Biochemist: The target is the sulfur carrier protein ThiS from Bacteroidota: MKIILNNREEVFEQDKITVNQLLELKSFSFKMLVIKLNGQLIKKTDYDTTFVQDGDDLMVLHLISGG

The starting binder is an antibody Fv, numbered sequentially along each chain: VH: EVQLVESGGGLVQPGGSLRLSCAASGFTLSSYEMSWVRQAPGKGLEWVANILALTGAKYYLDSLKGRFTISRDNAKNSLYLQMNSLRAEDTAVYYCARIDREMGNALDPWGQGTLVTVSS VL: DIQMTQSPSSLSASVGDRVTITCRASQGIYNNVAWYQQKPGKAPKLLLYATDDLQSGVPSRFSGSGSGTDFTLTISSLQPEDFATYYCQQTSDPRTTFGQGTKVEIK

Backbone model:
Amino acid sequence: MKIILNNREEVFEQDKITVNQLLELKSFSFKMLVIKLNGQLIKKTDYDTTFVQDGDDLMVLHLISGG
Amino acid sequence: EVQLVESGGGLVQPGGSLRLSCAASGFTLSSYEMSWVRQAPGKGLEWVANILALTGAKYYLDSLKGRFTISRDNAKNSLYLQMNSLRAEDTAVYYCARIDREMGNALDPWGQGTLVTVSS
Amino acid sequence: DIQMTQSPSSLSASVGDRVTITCRASQGIYNNVAWYQQKPGKAPKLLLYATDDLQSGVPSRFSGSGSGTDFTLTISSLQPEDFATYYCQQTSDPRTTFGQGTKVEIK
Repeated sequence: MKIILNNREEVFEQDKITVNQLLELKSFSFKMLVIKLNGQLIKKTDYDTTFVQDGDDLMVLHLISGG
Repeated sequence: EVQLVESGGGLVQPGGSLRLSCAASGFTLSSYEMSWVRQAPGKGLEWVANILALTGAKYYLDSLKGRFTISRDNAKNSLYLQMNSLRAEDTAVYYCARIDREMGNALDPWGQGTLVTVSS
Repeated sequence: DIQMTQSPSSLSASVGDRVTITCRASQGIYNNVAWYQQKPGKAPKLLLYATDDLQSGVPSRFSGSGSGTDFTLTISSLQPEDFATYYCQQTSDPRTTFGQGTKVEIK
């Protein structure tokens, strides 16, 4: 599949994977993530049930600690 | 108690083969990414291989690709490193370690290590 | 691959000294840096993860900082039990890499 990941084109061998599988493949850690799939916020509890597929726009952002 | 125990190290001649085992207890090994890290005598830590939990994807240090194979057996809750065509430079203590995504993909815990000596 | 360059290679310090060890990544990484302590004949022990998070059971005199390419481990008041070798690790890539290590000797 081909997606936009953090405003850059990314190609994966898989045709369809969960958000959690994508995080694993990219070595994204779980700490303080904000994830938007096609503009929609994805909760951590939904990472295993939310699919990413060809043409999707995925944003994976780390929150900056505000103290 | 979360614990990792390596075994299978020993003395082997160049060109030989050895299979290292890492038994996990206190957690389900297949739910975590797992790593092998080695340390030659008097040297620093060198990453060897990773196996991912969800996808099963495997990554190797480039110089070891084709000679070493990481694998796991979920029924035995164990991680393995098959080492073929061994060379003197492969002499090291080999550690298995768990990767924790909640901890920034840091390695915790580590096993005690198993020594592999490749005698030229 | 992302290379981690650690400095100094070794240092000597007195009990009570403030010690700083640095690690530089060959490209920008977010906060995916871990720090380990290793004593002779023992497995490495995790001290810090995600740049500045302290592992459970690690004394508060250990702290981390950094961003982008430059990361530090600080020991605010060196103790005799801190005699060890310290390693940084980047975990930003599945092909993780370690710094070459820093040996800390107590005077």

Which part of the target matters here?

Structural biologist: A helical stretch holding N20, Q21 and L23 through K26, the following loop from S27 to F30, strand residues E10 and H62, and loop residue Q14. All the structures and binding outcomes are computed, with no affinity measurements behind them.

Biochemist: Round one pairs heavy-chain E33R with light-chain Y30H. Is that affinity-enhancing, affinity-reducing or neutral?

Structural biologist: The starting design has no reliable pose, so its contacts are unknown. The pair is predicted to be affinity-reducing. The variant cannot be placed either, and the start remains the running best.

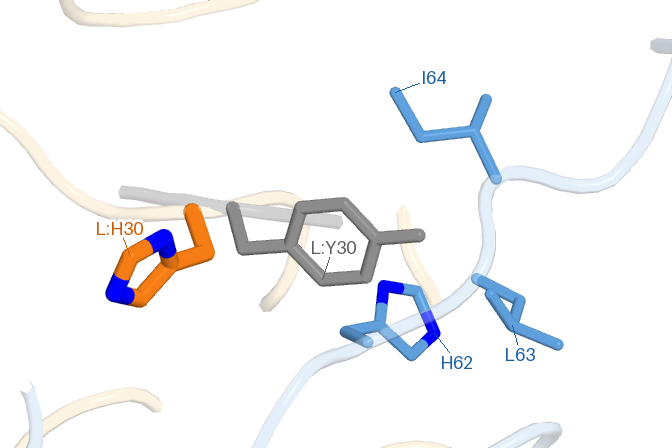
Light-chain Y30H, with the old side chain gray, the new one orange, and target H62, L63 and I64 blue. In every panel, a dashed line is a polar contact in that particular model; the text goes by what most predictions agree on, which may be fewer bonds.

Biochemist: Is a variant with heavy-chain L54G plus light-chain Y30F and D93K tighter or looser than the running best?

Structural biologist: Looser, by prediction, with no dependable structure to say why.

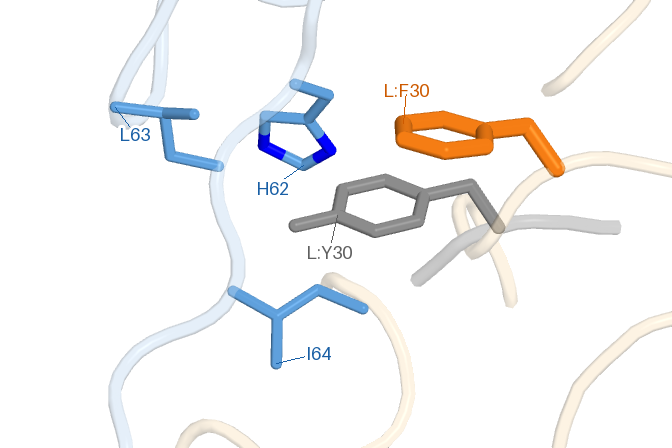
Light-chain Y30F with target H62, L63 and I64.

Biochemist: Are heavy-chain L52D and N105S with light-chain D53S worth synthesizing for tighter binding?

Structural biologist: No, that variant is expected to bind worse. Its position on the target is uncertain.

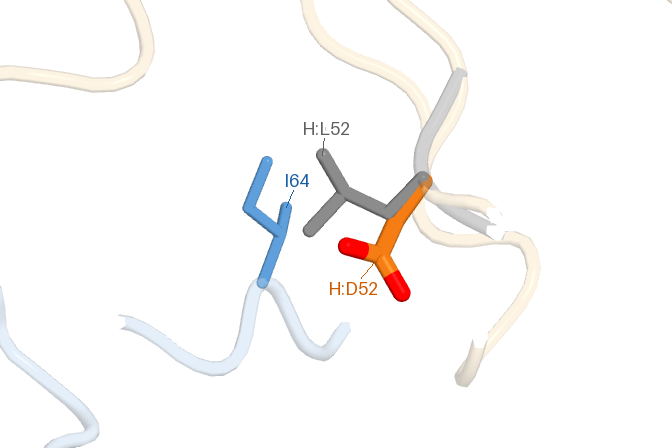
Heavy-chain L52D with target I64, the old binder laid onto the new pose.

Biochemist: Would heavy-chain E33Y and L54R with light-chain P94L tighten or loosen the grip?

Structural biologist: Loosen it, in the model, again without trustworthy contacts.

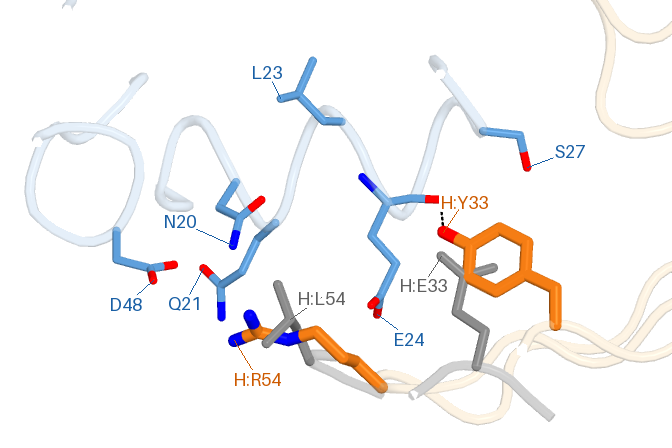
Heavy-chain L54R and E33Y with target N20, Q21, L23, E24, S27 and D48.

Biochemist: Is binding lost or gained with heavy-chain T55H and N105Y?

Structural biologist: Predicted binding declines. Adding these rings to CDR-H2 and CDR-H3 leaves the pose unresolved.

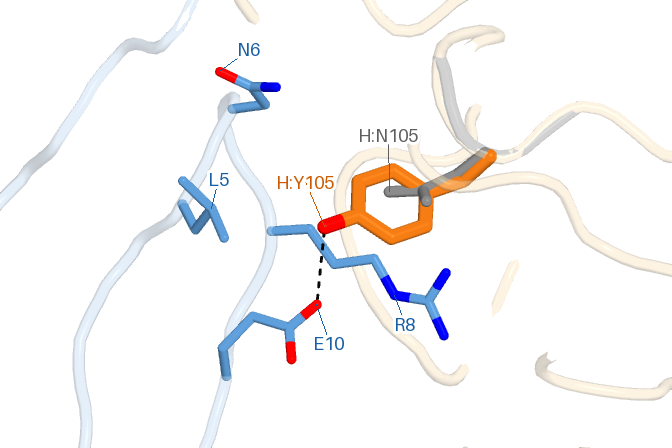
Heavy-chain N105Y with target L5, N6, R8 and E10, the old binder laid onto the new pose.

Biochemist: How would you classify heavy-chain R101Y with light-chain Y30I and D93I?

Structural biologist: As affinity-reducing, by prediction. Two charges disappear, but I cannot tell whether either had a partner.

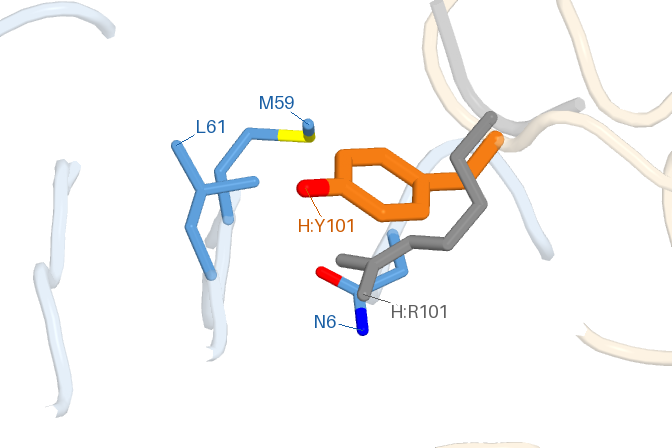
Heavy-chain R101Y with target N6, M59 and L61, the old binder laid onto the new pose.

Biochemist: Round seven has heavy-chain L54H and E102I with light-chain Y30S. Tighter or looser?

Structural biologist: Computed to be looser, with no clear placement. The start is still the running best.

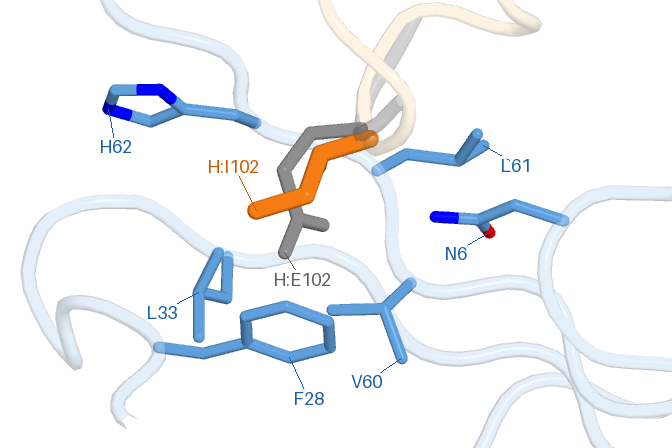
Heavy-chain E102I with target N6, F28, L33 and V60 through H62, the old binder laid onto the new pose.

Biochemist: Is light-chain Y30W with N32L worth synthesizing?

Structural biologist: Neither original CDR-L1 residue has assignable contacts. Yes, likely worth it: predicted binding improves, and both mutations enter the running best. There is now a credible pose, with light-chain W30 against target F30 and H62, and light-chain L32 also against F30. A broad indole and a leucine plausibly give that phenylalanine a nonpolar cover, though neither can be credited alone.

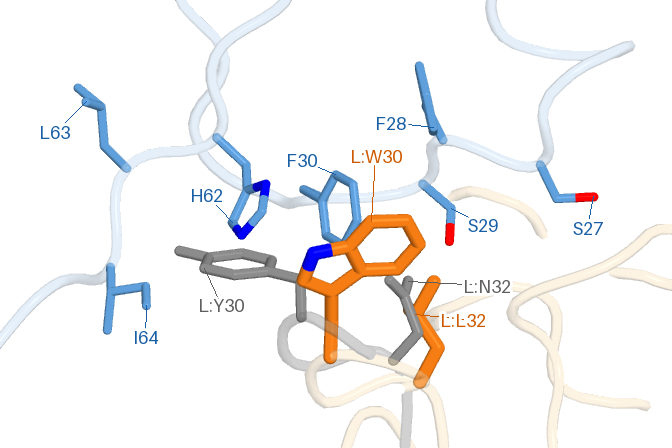
Light-chain Y30W and N32L with target S27 through F30 and H62 through I64.

Biochemist: Would heavy-chain L54N and A57I tighten or loosen the grip?

Structural biologist: In CDR-H2, L54 rests on target N20, Q21 and E24, its backbone hydrogen-bonding to the latter two, while A57 grazes target L25. The pair is predicted to loosen the grip greatly and is dropped. The pose becomes uncertain, perhaps because asparagine cannot replace leucine's packing or isoleucine crowds the helix.

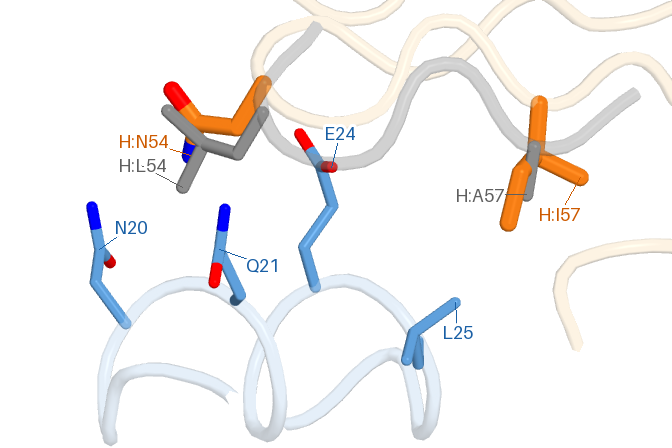
Heavy-chain L54N and A57I with target N20, Q21, E24 and L25.

Biochemist: Is binding lost or gained with heavy-chain L54I and light-chain L32V?

Structural biologist: Those leucines lie against the target's helix and F30, respectively. Predicted binding falls sharply, so both stay. No convincing pose survives. The replacements are still hydrophobic but branch closer to the backbone, suggesting that shape matters at one position or both.

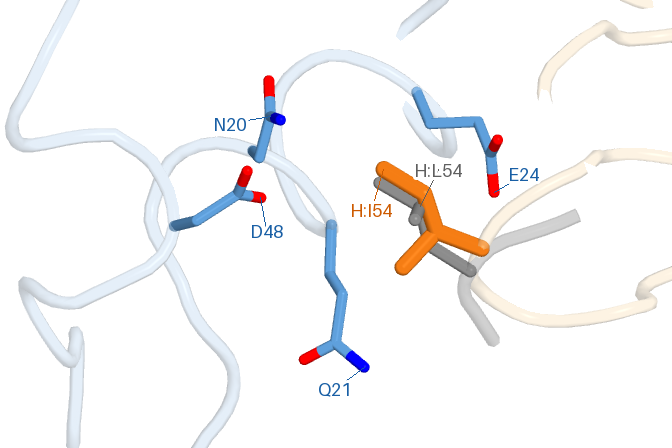
Heavy-chain L54I with target N20, Q21, E24 and D48.

Biochemist: Classify round eleven: heavy-chain G104A with light-chain T51A and P94G.

Structural biologist: Heavy-chain G104 brushes target S29, light-chain T51 has no consistent contact, and light-chain P94 skims target L25 and S27. The set is predicted to be affinity-enhancing, and all three carry forward. The alanines add no contacts, but the backbone of light-chain G94 hydrogen-bonds to target S27. Its CDR-L3 neighbor D93 gains a salt bridge and a backbone-to-backbone hydrogen bond with target K26, while approaching the like-charged target E10. Removing proline may let this loop settle, although that mutation is not tested alone.

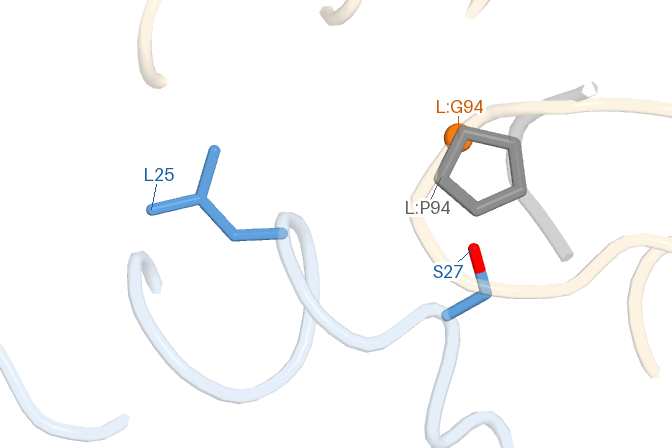
Light-chain P94G with target L25 and S27.

Biochemist: Relative to that running best, is heavy-chain L52F with Y59R tighter or looser?

Structural biologist: Heavy-chain L52 sits against target E24 and L25, and Y59 only just reaches L25. The prediction is much tighter, and both are kept. The new residues have the same partners, while heavy-chain T55 loses a hydrogen bond to target E24, so the contacts do not explain the gain. Phenylalanine may simply cover the helix more fully.

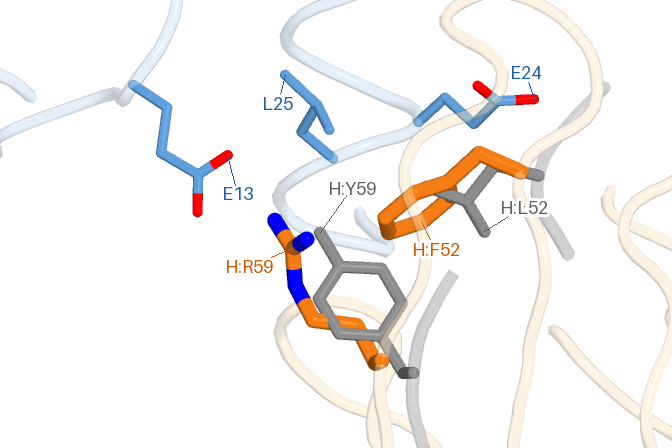
Heavy-chain L52F and Y59R with target E13, E24 and L25.

Biochemist: Is heavy-chain T55I with the reversion R59Y worth synthesizing?

Structural biologist: Heavy-chain T55 contacts target Q21 and L25 and bonds to E24 through its backbone; heavy-chain R59 grazes L25. No, binding is expected to worsen, so neither is adopted. Those contacts persist, but heavy-chain E33 now lies near target E24. Arginine may have been offsetting repulsion between these acids, though T55I could also contribute.

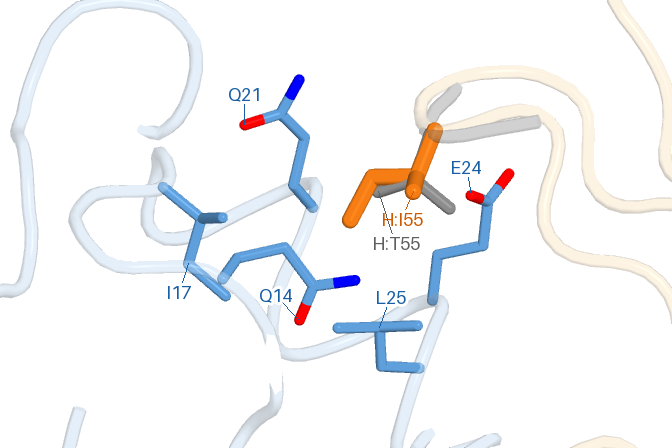
Heavy-chain T55I with target Q14, I17, Q21, E24 and L25.

Biochemist: What would heavy-chain L54S and R101S do to the grip?

Structural biologist: Heavy-chain L54 covers target N20, Q21 and E24, while R101, in CDR-H3, hydrogen-bonds to target N20 and lies along E24 and S29. The modelled grip loosens, and the running best stands. Heavy-chain S54 keeps the backbone bond to target E24 and hydrogen-bonds to Q21, but heavy-chain S101 merely brushes S29. The serines are probably too short to replace the lost packing.

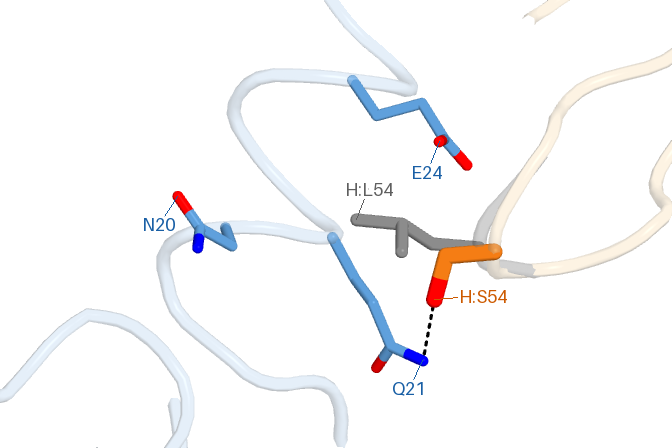
Heavy-chain L54S with target N20, Q21 and E24.

Biochemist: Is binding lost or gained with heavy-chain F52K and A57M?

Structural biologist: Heavy-chain F52 presses on target E24 and L25, and A57 lightly meets target Q14 and L25. Predicted binding drops steeply, and the pair is discarded. Yet heavy-chain K52 keeps its packing partners and hydrogen-bonds to target S27 and the E24 backbone, while heavy-chain M57 packs against L25. Heavy-chain T55 regains its bond to E24, heavy-chain E102 forms a salt bridge with target K44, and light-chain D93 no longer sits near target E10. Against all that, heavy-chain N105 loses its bond to target S29. The contacts explain this poorly; stripping water from lysine may cost more than the new bonds repay.

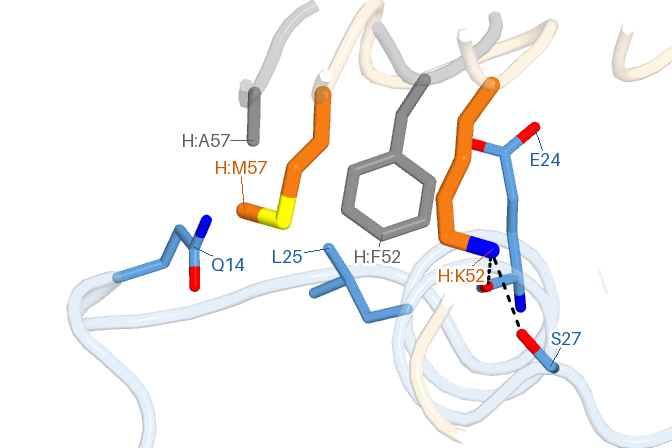
Heavy-chain F52K and A57M with target Q14, E24, L25 and S27.

Biochemist: How do you classify heavy-chain L54Y with R59I?

Structural biologist: The leucine lies on target N20, Q21 and E24, and the arginine at the edge of L25. Strongly affinity-reducing, by prediction, so neither mutation is kept. The variant cannot be placed reliably. Tyrosine may be too bulky, or the lost charge may matter.

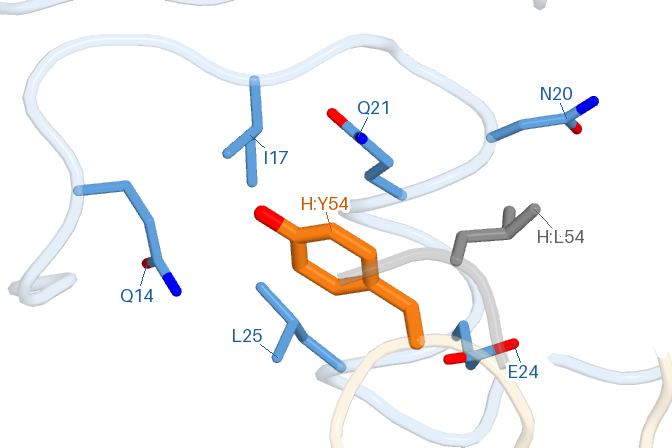
Heavy-chain L54Y with target Q14, I17, N20, Q21, E24 and L25.

Biochemist: Round seventeen combines heavy-chain R101N with light-chain S92P and G94A. Tighter or looser?

Structural biologist: Heavy-chain R101 spans target N20, E24 and S29. Light-chain S92 skims target K26 and S27, and light-chain G94 bonds to S27. The variant is computed to be far looser and is set aside. With no dependable pose, I can only suggest that asparagine lacks the reach, or that proline and alanine restrict the CDR-L3 backbone.

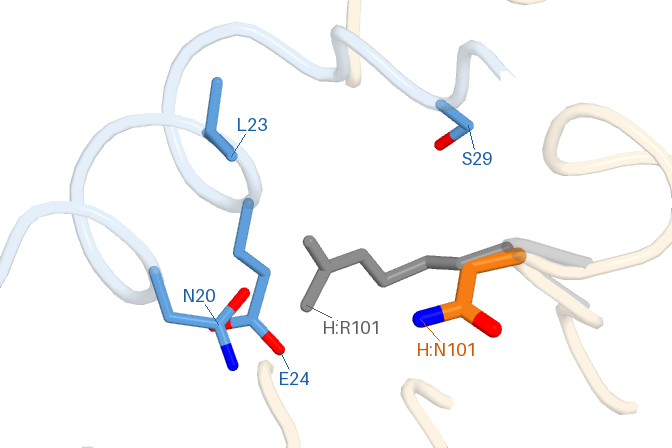
Heavy-chain R101N with target N20, L23, E24 and S29, the variant laid onto the earlier design's pose.

Biochemist: Is heavy-chain L54K with light-chain T91S worth synthesizing?

Structural biologist: Heavy-chain L54 has its helix packing and backbone bond to target E24, while light-chain T91 grazes target S27. No, predicted binding is far worse. Both replacements keep those contacts, heavy-chain T55 adds a hydrogen bond to E24, and heavy-chain R101 reaches target L23. Nothing there explains the loss, though partly burying a charge in leucine's place could.

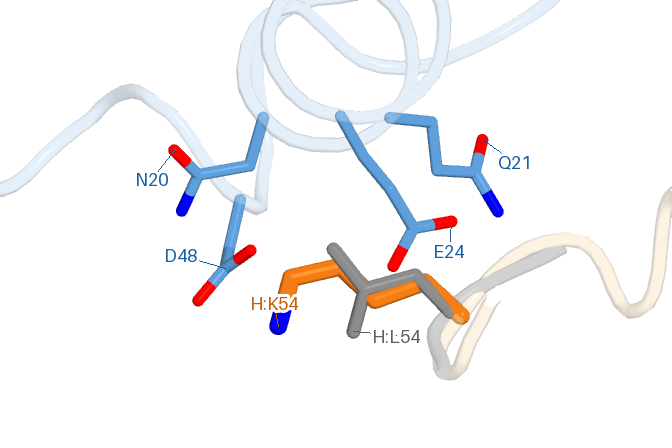
Heavy-chain L54K with target N20, Q21, E24 and D48.

Biochemist: Which design is best overall?

Structural biologist: The one from round twelve, carrying heavy-chain L52F, Y59R and G104A and light-chain Y30W, N32L, T51A and P94G. Its interface is confidently modelled, and it is predicted to bind far better than the start: VH: EVQLVESGGGLVQPGGSLRLSCAASGFTLSSYEMSWVRQAPGKGLEWVANIFALTGAKRYLDSLKGRFTISRDNAKNSLYLQMNSLRAEDTAVYYCARIDREMANALDPWGQGTLVTVSS VL: DIQMTQSPSSLSASVGDRVTITCRASQGIWNLVAWYQQKPGKAPKLLLYAADDLQSGVPSRFSGSGSGTDFTLTISSLQPEDFATYYCQQTSDGRTTFGQGTKVEIK

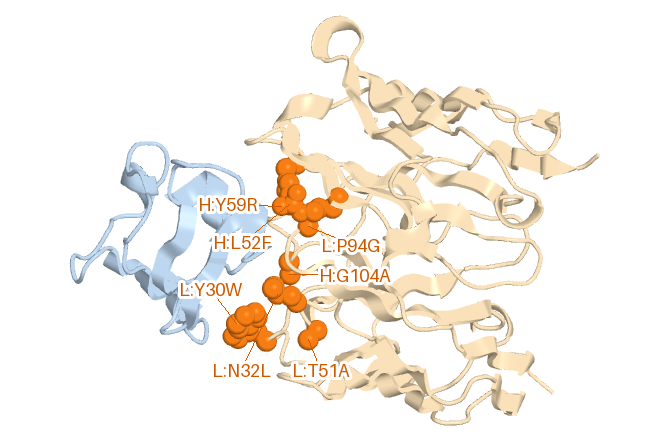
The final complex, with the target pale blue, the binder pale orange and side chains that differ from the start as orange spheres.

Biochemist: So what does this target want from a binder?

Structural biologist: The predictions favor nonpolar packing on two patches, with polar bonds between them. Target F30 takes a large aromatic at light-chain 30, which also reaches F28 and H62, and leucine at light-chain 32. The target's helix takes phenylalanine at heavy-chain 52 and leucine at 54, while the backbone of heavy-chain 53 through 55 hydrogen-bonds to E24.

Between these, they favor a long arginine at heavy-chain 101 reaching target N20, asparagine at heavy-chain 105 bonding to S27 and S29, aspartate at light-chain 93 pairing with K26, and flexible glycine at light-chain 94 bonding to S27. Arginine at heavy-chain 59 also looks worth keeping, despite its slight contact.

They disfavor charge at heavy-chain 52, shortening heavy-chain R101, stiffening CDR-L3, and every replacement tried for heavy-chain L54. The mutations always come in groups, so each preference is an inference, and extra hydrogen bonds alone do not guarantee tighter predicted binding.